Student: The target is a class II aldolase/adducin N-terminal domain-containing protein from Thermoplasmata, possibly just one domain of it. Its partner is a 63-residue minibinder.

Target sequence: MRVIFLSKEEVKNPLVEEIKEAGKIVKEKGLVEGSFGNISARYGKRMIITASGSDLGNLGDDDFVEVIDYNPITDIALVIGLKKPSIETPMHWLIYKKPEINAIIHTHKIFDFAPTTEKYAPPGSIELAMEALKALKNANLINLRDHGSVAVGFDLKKALEELKCL

Starting binder: MTAKEFKEATKTLLKMLATVEMHKDIYKGKRDNGKNTKEIKKALDDATAAYIKFGEEILRALQ

Predicted starting complex, target first:
């Protein structure tokens, strides 16, 4: 994925505080370690996502990226922010084609009660997004084969509930 | 959509992206030099919207 910064500036958005709180909760529950994991929320036709390499338990104001567009033909993200968005930006963006989903939480934990994607696909790939969309047809919490898990919801509270964090 | 139509549409999309990149670079240059950015920011926003719209049209045509 190539990243084009339409402007380098801090993202100012009410969703930033909601994502910070969700990050603290998933870290507290032991679902993420180090700089792994990513969280996003829908913002109109855009999304707000955590930056690559950010610590979900200690997100700063510079750890947020507004994704204006991601195009799978060009593999280019057009963004506003101070840092590159998560490598999982293609997966988050394409999941938002489902209009009922407004929040996404990705961790490296596997949940035995959740369905698992049919195939492994590399992080950041379009193939991974397609596998995730298939599994999300009948579930709001899925495992990504040999990778981790994805929880979705109408908002961050619902996504946290899927992870058993609330 | 045919393979030939997809190739031509993709070339057009990449030209639109080059226009976005050129306007972004001009915008950065003006901002970094303390110059007025109003006109270039509008041009950048318009080019960005055109790129996004055409990209969506190609994706719909592939369905």
């Amino acid at each position: 994925m190539r990243v084009i910064f339409l402007s380098k500036e801090e993202v100012k958005n009410p969703l930033v505080e909601e994502i910070k709180e969700a990050g603290k909760i998933v870290k507290e529950k032991g679902l993420v370690e180090g700089s792994f994991g990513n969280i996003s929320a829908r913002y109109g036709k855009r999304m707000i996502i955590t930056a690559s390499g950010s610590d979900l338990g200690n997100l700063g104001d510079d750890d947020f990226v507004e994704v204006i567009d991601y195009n799978p033909i060009t593999d280019i993200a057009l963004v506003i922010g101070l840092k590159k968005p998560s490598i999982e930006t293609p997966m988050h963006w394409l999941i938002y084609k489902k209009p009922e989903i407004n929040a996404i939480i990705h961790t490296h934990k596997i949940f035995d009660f959740a369905p698992t994607t049919e195939k492994y696909a590399p992080p950041g790939s379009i193939e991974l997004a397609m596998e995730a969309l298939k599994a999300l047809k009948n579930a709001n919490l899925i495992n990504l084969r040999d990778h981790g898990s994805v929880a979705v919801g109408f908002d961050l509270k619902k996504a946290l509930e899927e992870l058993k964090c609330l | 959509m045919t393979a030939k139509e997809f190739k031509e549409a993709t070339k057009t999309l990449l030209k639109m992206l080059a226009t976005v990149e050129m306007h972004k670079d001009i915008y950065k240059g003006k901002r970094d030099n303390g110059k007025n950015t109003k006109e270039i920011k509008k041009a950048l926003d318009d080019a960005t919207a055109a790129y996004i719209k055409f990209g969506e049209e190609i994706l719909r045509a592939l369905q």

What is the site like?

Tutor: It spans a strand near the target's N-terminus, including Arg2 and Ile4, the adjoining Leu6, and the strands and loop from Ile68 to Leu78. The binder meets it with two helices. All structures and binding outcomes here are computed predictions, not laboratory measurements. Each candidate is built from, and compared with, the best design so far, the incumbent.

Student: Leu14, in the binder's first helix, only grazes target Thr74. Does L14T bring about stronger predicted binding than the start?

Tutor: No, predicted binding is about the same, so the start remains the incumbent. Thr14 has no steady contact with the target, and the lost touch probably matters little in this design.

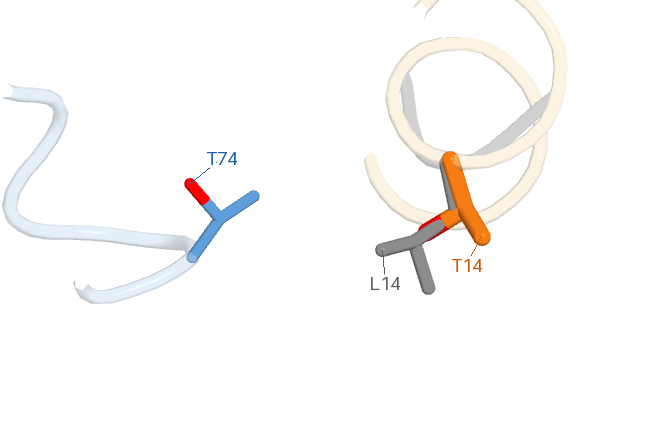
L14T is shown near target Thr74, with the old side chain gray, the new one orange and the target blue. Each close-up shows one of several predicted models, with close polar atoms joined by dashes; a bond that most other predictions lack is treated as absent in the text.

Student: Next door, binder Leu13 rests against target Ile73 and Thr74. Is L13S predicted to be the better binder?

Tutor: No, it is predicted worse. Ser13 only brushes target Asn71 and Thr74. Binder Thr10 gains contact with target Ile73, and binder Tyr51 a hydrogen bond to target Asn71, but these apparently cannot replace leucine's nonpolar cover over the loop.

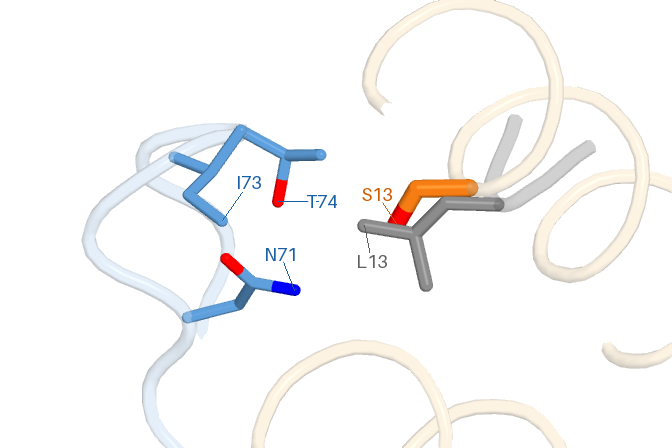
L13S is shown with target Asn71, Ile73 and Thr74.

Student: Binder Glu21 forms a salt bridge with target Arg2 and leans on Ile4, while Gly55, in the second helix, skims target Asn71 and Ile73. Would you expect E21H/G55L to loosen the hold?

Tutor: Yes, the predicted hold loosens greatly, and the binder cannot be placed with confidence. Losing the charge pair or crowding the loop could be responsible, but this candidate cannot separate the two.

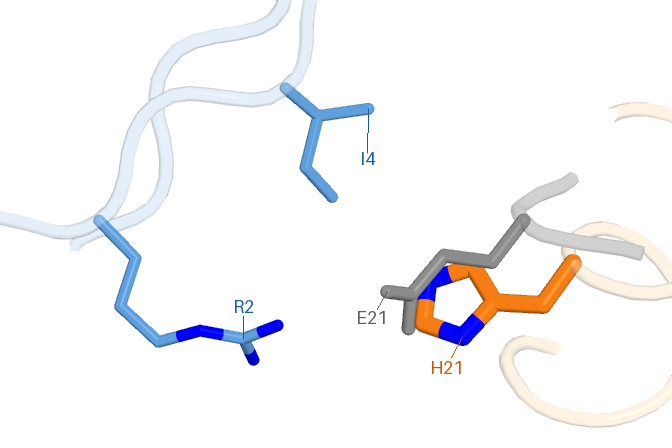
E21H is laid onto the earlier design's pose beside target Arg2 and Ile4.

Student: Does G55L alone, replacing that glycine beside target Asn71 and Ile73, show enhanced predicted affinity?

Tutor: No, predicted affinity is sharply diminished, again with no reliable arrangement of the complex. Glycine probably lets the helix approach where leucine has no room. This change could account for the previous result, so the effect of E21H remains unknown.

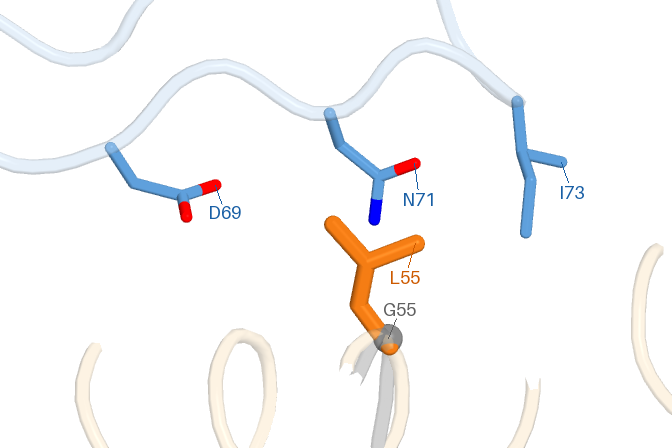
G55L is laid onto the earlier design's pose beside target Asp69, Asn71 and Ile73.

Student: Leu44, in the binder's second helix, lightly touches target Leu6. Should L44K be considered a gain-of-binding change?

Tutor: No, it is predicted to lose a great deal of binding, and its placement is uncertain. So light a contact hardly explains that. Perhaps a charge is unwelcome beside the target's leucine, or disturbs the packing between the binder's helices.

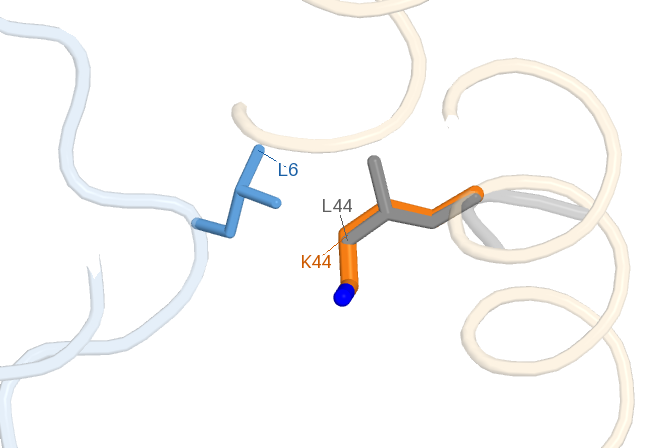
L44K is shown with target Leu6.

Student: Binder Lys24, in the first helix, lies against target Ile4, Phe5 and Leu6. So if I introduce K24A, does binding go down?

Tutor: No, predicted binding goes up, and this candidate becomes the incumbent. Ala24 just skims target Phe5 and Leu6. A small, helix-friendly side chain may suit this nonpolar stretch better than a long, charged one.

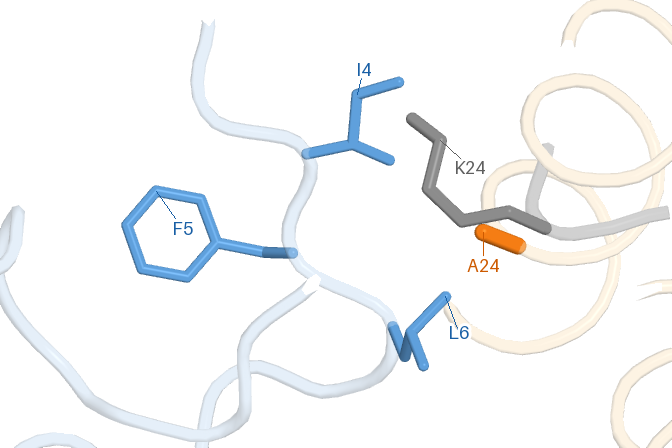
K24A is shown with target Ile4, Phe5 and Leu6.

Student: Binder Leu13 now rests on target Thr74, and Ala24 has those light contacts. Does L13I/A24S bring about stronger binding than the incumbent's?

Tutor: No, modelled binding weakens. Ile13 still meets target Thr74, while Ser24 hydrogen-bonds to the backbone of target Phe5 and Leu6 and sits against Leu6. Both new residues favor helices less than the old ones, which may outweigh the added bonds, but neither can be blamed alone.

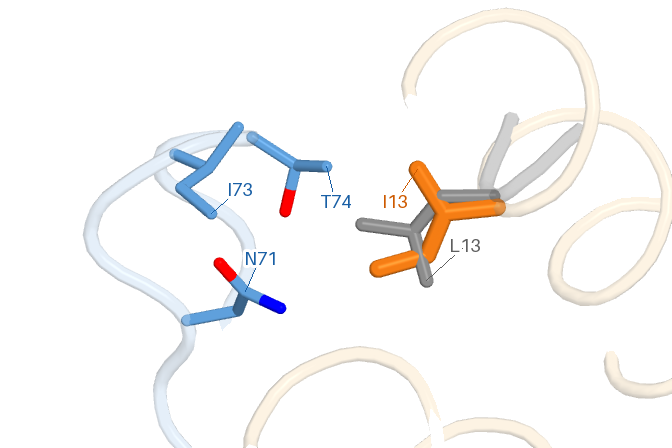
L13I is shown with target Asn71, Ile73 and Thr74.

Student: Tyr27, in the binder's first helix, grazes target Leu6, Ser7 and Glu9. Is Y27W predicted to be the better binder?

Tutor: No, it is predicted worse. Trp27 settles against target Ser7 but loses the other light contacts. The larger ring may be a poor match for this fairly polar edge of the site.

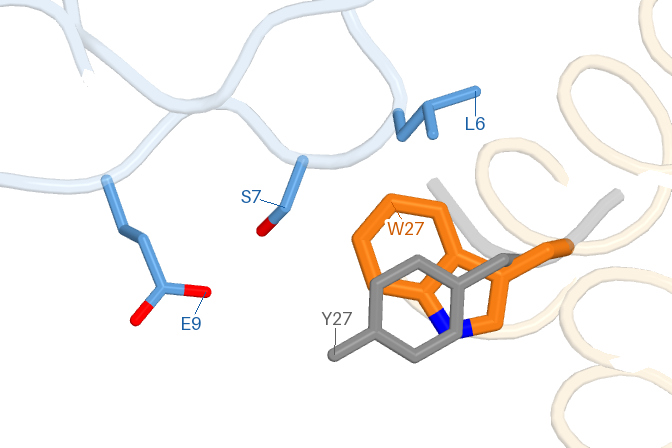
Y27W is shown with target Leu6, Ser7 and Glu9.

Student: Binder Thr48, in the second helix, just reaches target Leu6 and Leu78. Would you expect T48F to loosen the hold?

Tutor: Yes, it is predicted to loosen severely, leaving no trustworthy picture of the contacts. Although those target neighbors are nonpolar, the space between them is probably too tight for a phenyl ring.

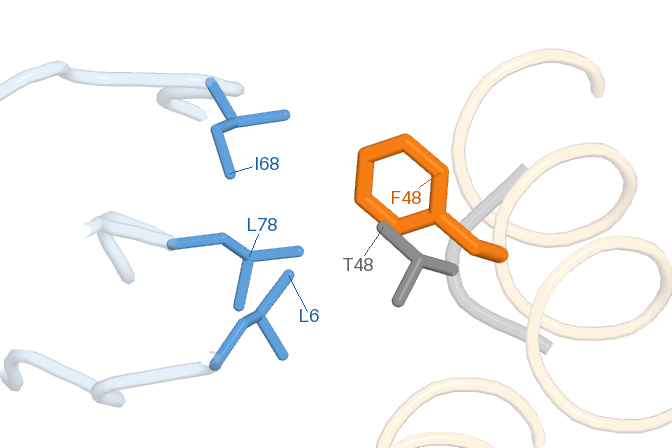
T48F is shown with target Leu6, Ile68 and Leu78.

Student: One turn along, binder Tyr51 hydrogen-bonds to target Thr74 and presses against Leu78. Does Y51L show enhanced affinity over the incumbent?

Tutor: No, computed affinity is greatly diminished, and no dependable pose emerges. Tyrosine seems to do two jobs, offering a ring to a nonpolar surface and a hydroxyl to a polar partner. Leucine has neither the reach nor the hydroxyl.

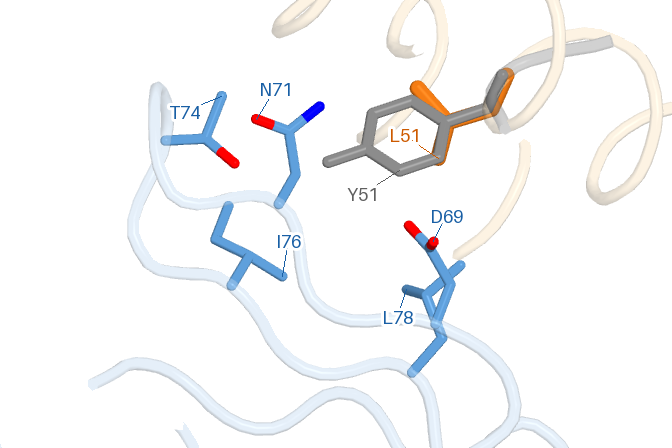
Y51L is shown with target Asp69, Asn71, Thr74, Ile76 and Leu78.

Student: Farther along that helix, binder Ile58 sits against target Ile73. Should I58T be considered a gain-of-binding change?

Tutor: No, it is predicted to be neutral and is not kept. Thr58 still meets target Ile73, and binder Leu62 joins it. Threonine's methyl group and that neighbor may together preserve enough nonpolar contact.

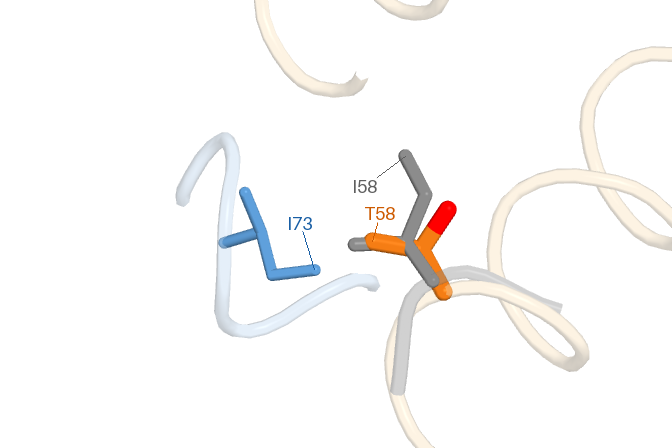
I58T is shown with target Ile73.

Student: Binder Glu21 still pairs with target Arg2 and touches Ile4. If I introduce E21V, does binding go down?

Tutor: No, predicted binding holds steady, and the incumbent stays. Val21 keeps the contact with target Ile4 but has no salt bridge. Either the bridge contributes little, or valine's nonpolar contact makes up for it.

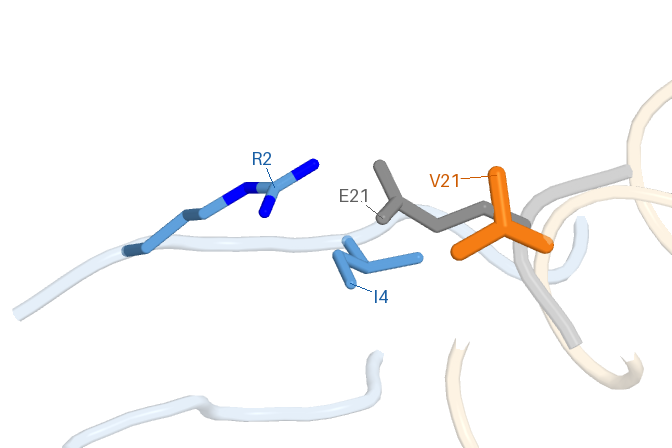
E21V is shown with target Arg2 and Ile4.

Student: Back at binder Gly55, with its faint contacts to target Asn71 and Ile73, does G55H bring about stronger binding?

Tutor: No, predicted binding weakens greatly. His55 hydrogen-bonds to target Asp69 and Asn71 and rests on the latter. Binder Tyr51 switches its hydrogen bond from target Thr74 to Asn71, and binder Leu13 loses its contact with Thr74. As with leucine, bulk here seems to disrupt the surrounding fit.

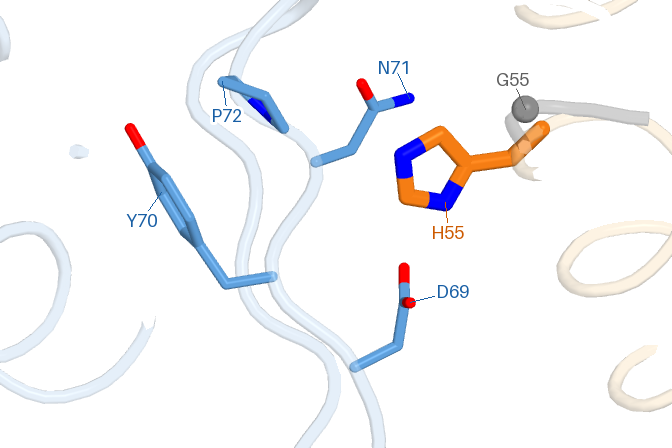
G55H is shown with target Asp69, Tyr70, Asn71 and Pro72.

Student: Neighboring binder Phe54 makes no consistent contact with the target. Is F54Y predicted to be the better binder?

Tutor: No, it is predicted comparable and is not carried forward. Tyr54 makes no lasting contact either, so the added hydroxyl presumably finds nothing useful on the target.

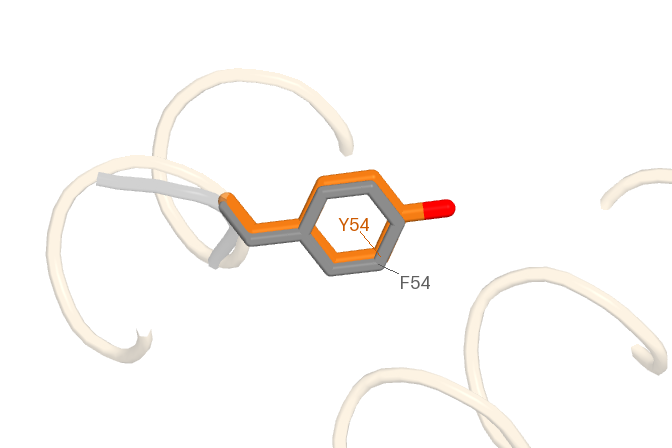
F54Y is shown with no target residue close enough to be drawn.

Student: Met22, in the binder's first helix, also lacks a steady partner on the target. Would you expect M22E to loosen the hold?

Tutor: No, the predicted hold tightens, and M22E joins K24A in the incumbent. Glu22 has no steady partner either, so contacts do not explain the gain. Glutamate might suit the binder's own surface or charge balance better.

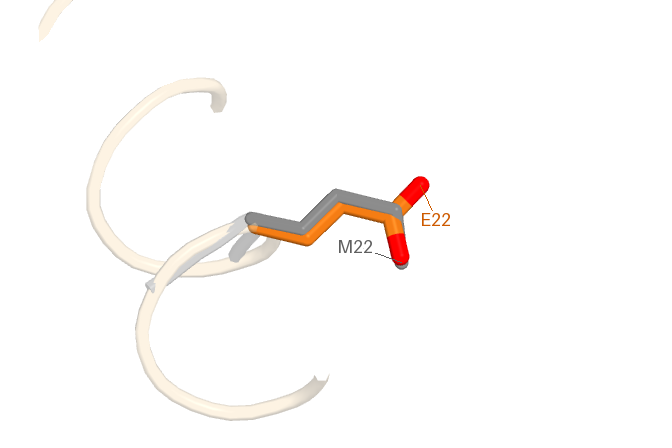
M22E is shown with no target residue near enough to be drawn.

Student: Binder Leu13 continues to lie against target Thr74. Does L13V show enhanced affinity over this incumbent?

Tutor: No, modelled affinity is greatly diminished. Val13 scarcely reaches target Thr74, and binder Leu44 loses its packing against target Leu6. Leucine's length and helix preference both plausibly matter, since every candidate replacing it, with serine, isoleucine or valine, falls behind.

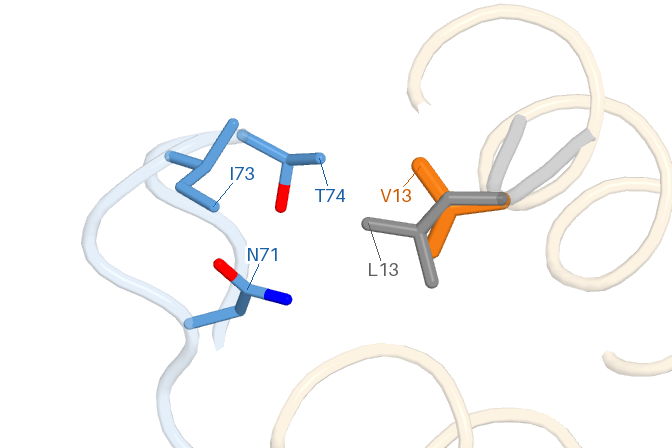
L13V is shown with target Asn71, Ile73 and Thr74.

Student: In the binder's first helix, Leu17 nestles against target Ile4 and Ile76, while Lys28 has no stable contact. Should L17A/K28N be considered a gain-of-binding candidate?

Tutor: Yes, it is predicted to gain binding, and both changes are kept. Ala17 only brushes target Ile4 and Ile76. Asn28 hydrogen-bonds to the backbone of target Phe5 and Lys8 and lies against Ser7 and Lys8. Binder Thr10, Leu14 and Tyr27 also settle onto target Ile73, Thr74 and Ser7, respectively. Asparagine's amide, both donor and acceptor, suits an exposed backbone, and alanine may let the helix sit closer, but neither change is tested alone.

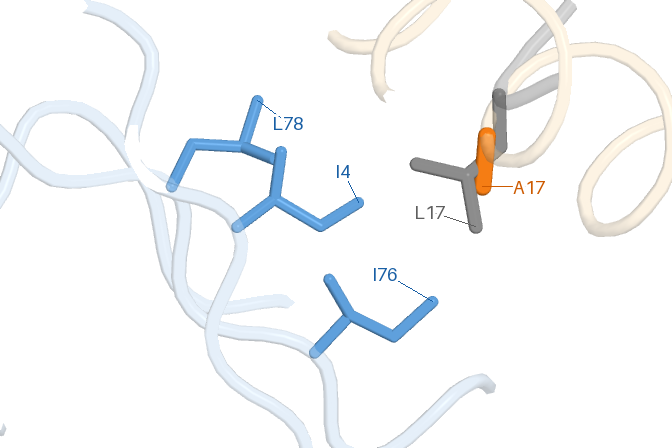
L17A is shown with target Ile4, Ile76 and Leu78.

Student: Which design comes out best overall?

Tutor: The one carrying L17A/M22E/K24A/K28N. It is predicted to bind far better than the start, with a confidently modelled interface.

Final binder: MTAKEFKEATKTLLKMAATVEEHADIYNGKRDNGKNTKEIKKALDDATAAYIKFGEEILRALQ

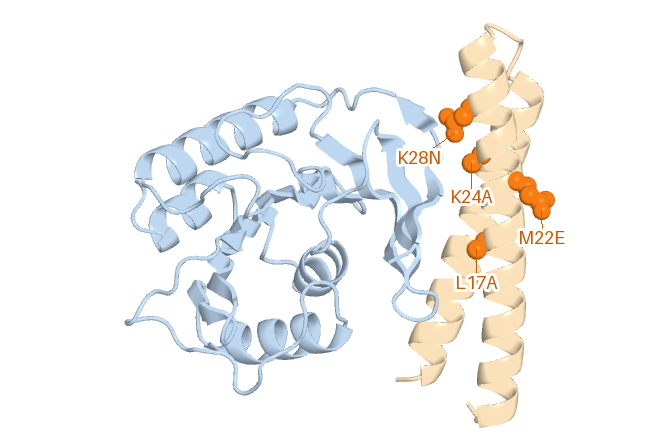
The final complex shows the target in pale blue and the binder in pale orange, with side chains that differ from the start as orange spheres.

Student: So what does this target want from a binder?

Tutor: Around the target's Pro72 to Thr74 loop, the predictions favor largely nonpolar cover, supplied by binder Phe6, Thr10, Leu13, Leu14, Ile58 and Leu59. Leucine is preferred at binder position 13, whereas 14 and 58 tolerate threonine in the designs where it is tried. They also favor binder Tyr51, linking target Thr74 and Leu78, with binder Ile52 alongside on target Asp69 and Leu78.

Along the target's N-terminal strand, they favor a small Ala24 on the binder, and Ala17 together with Asn28. Binder Asn28 and Arg31 supply hydrogen bonds to the target's backbone, while binder Tyr27 and Leu44 cover target Ser7 and Leu6. Binder position 21 accepts glutamate or valine, and 22, without direct contact, does better as glutamate.

The predictions argue against bulk at binder positions 48 and 55, tryptophan at 27 and lysine at 44. They also suggest that extra hydrogen bonds are no help when they cost the surrounding fit.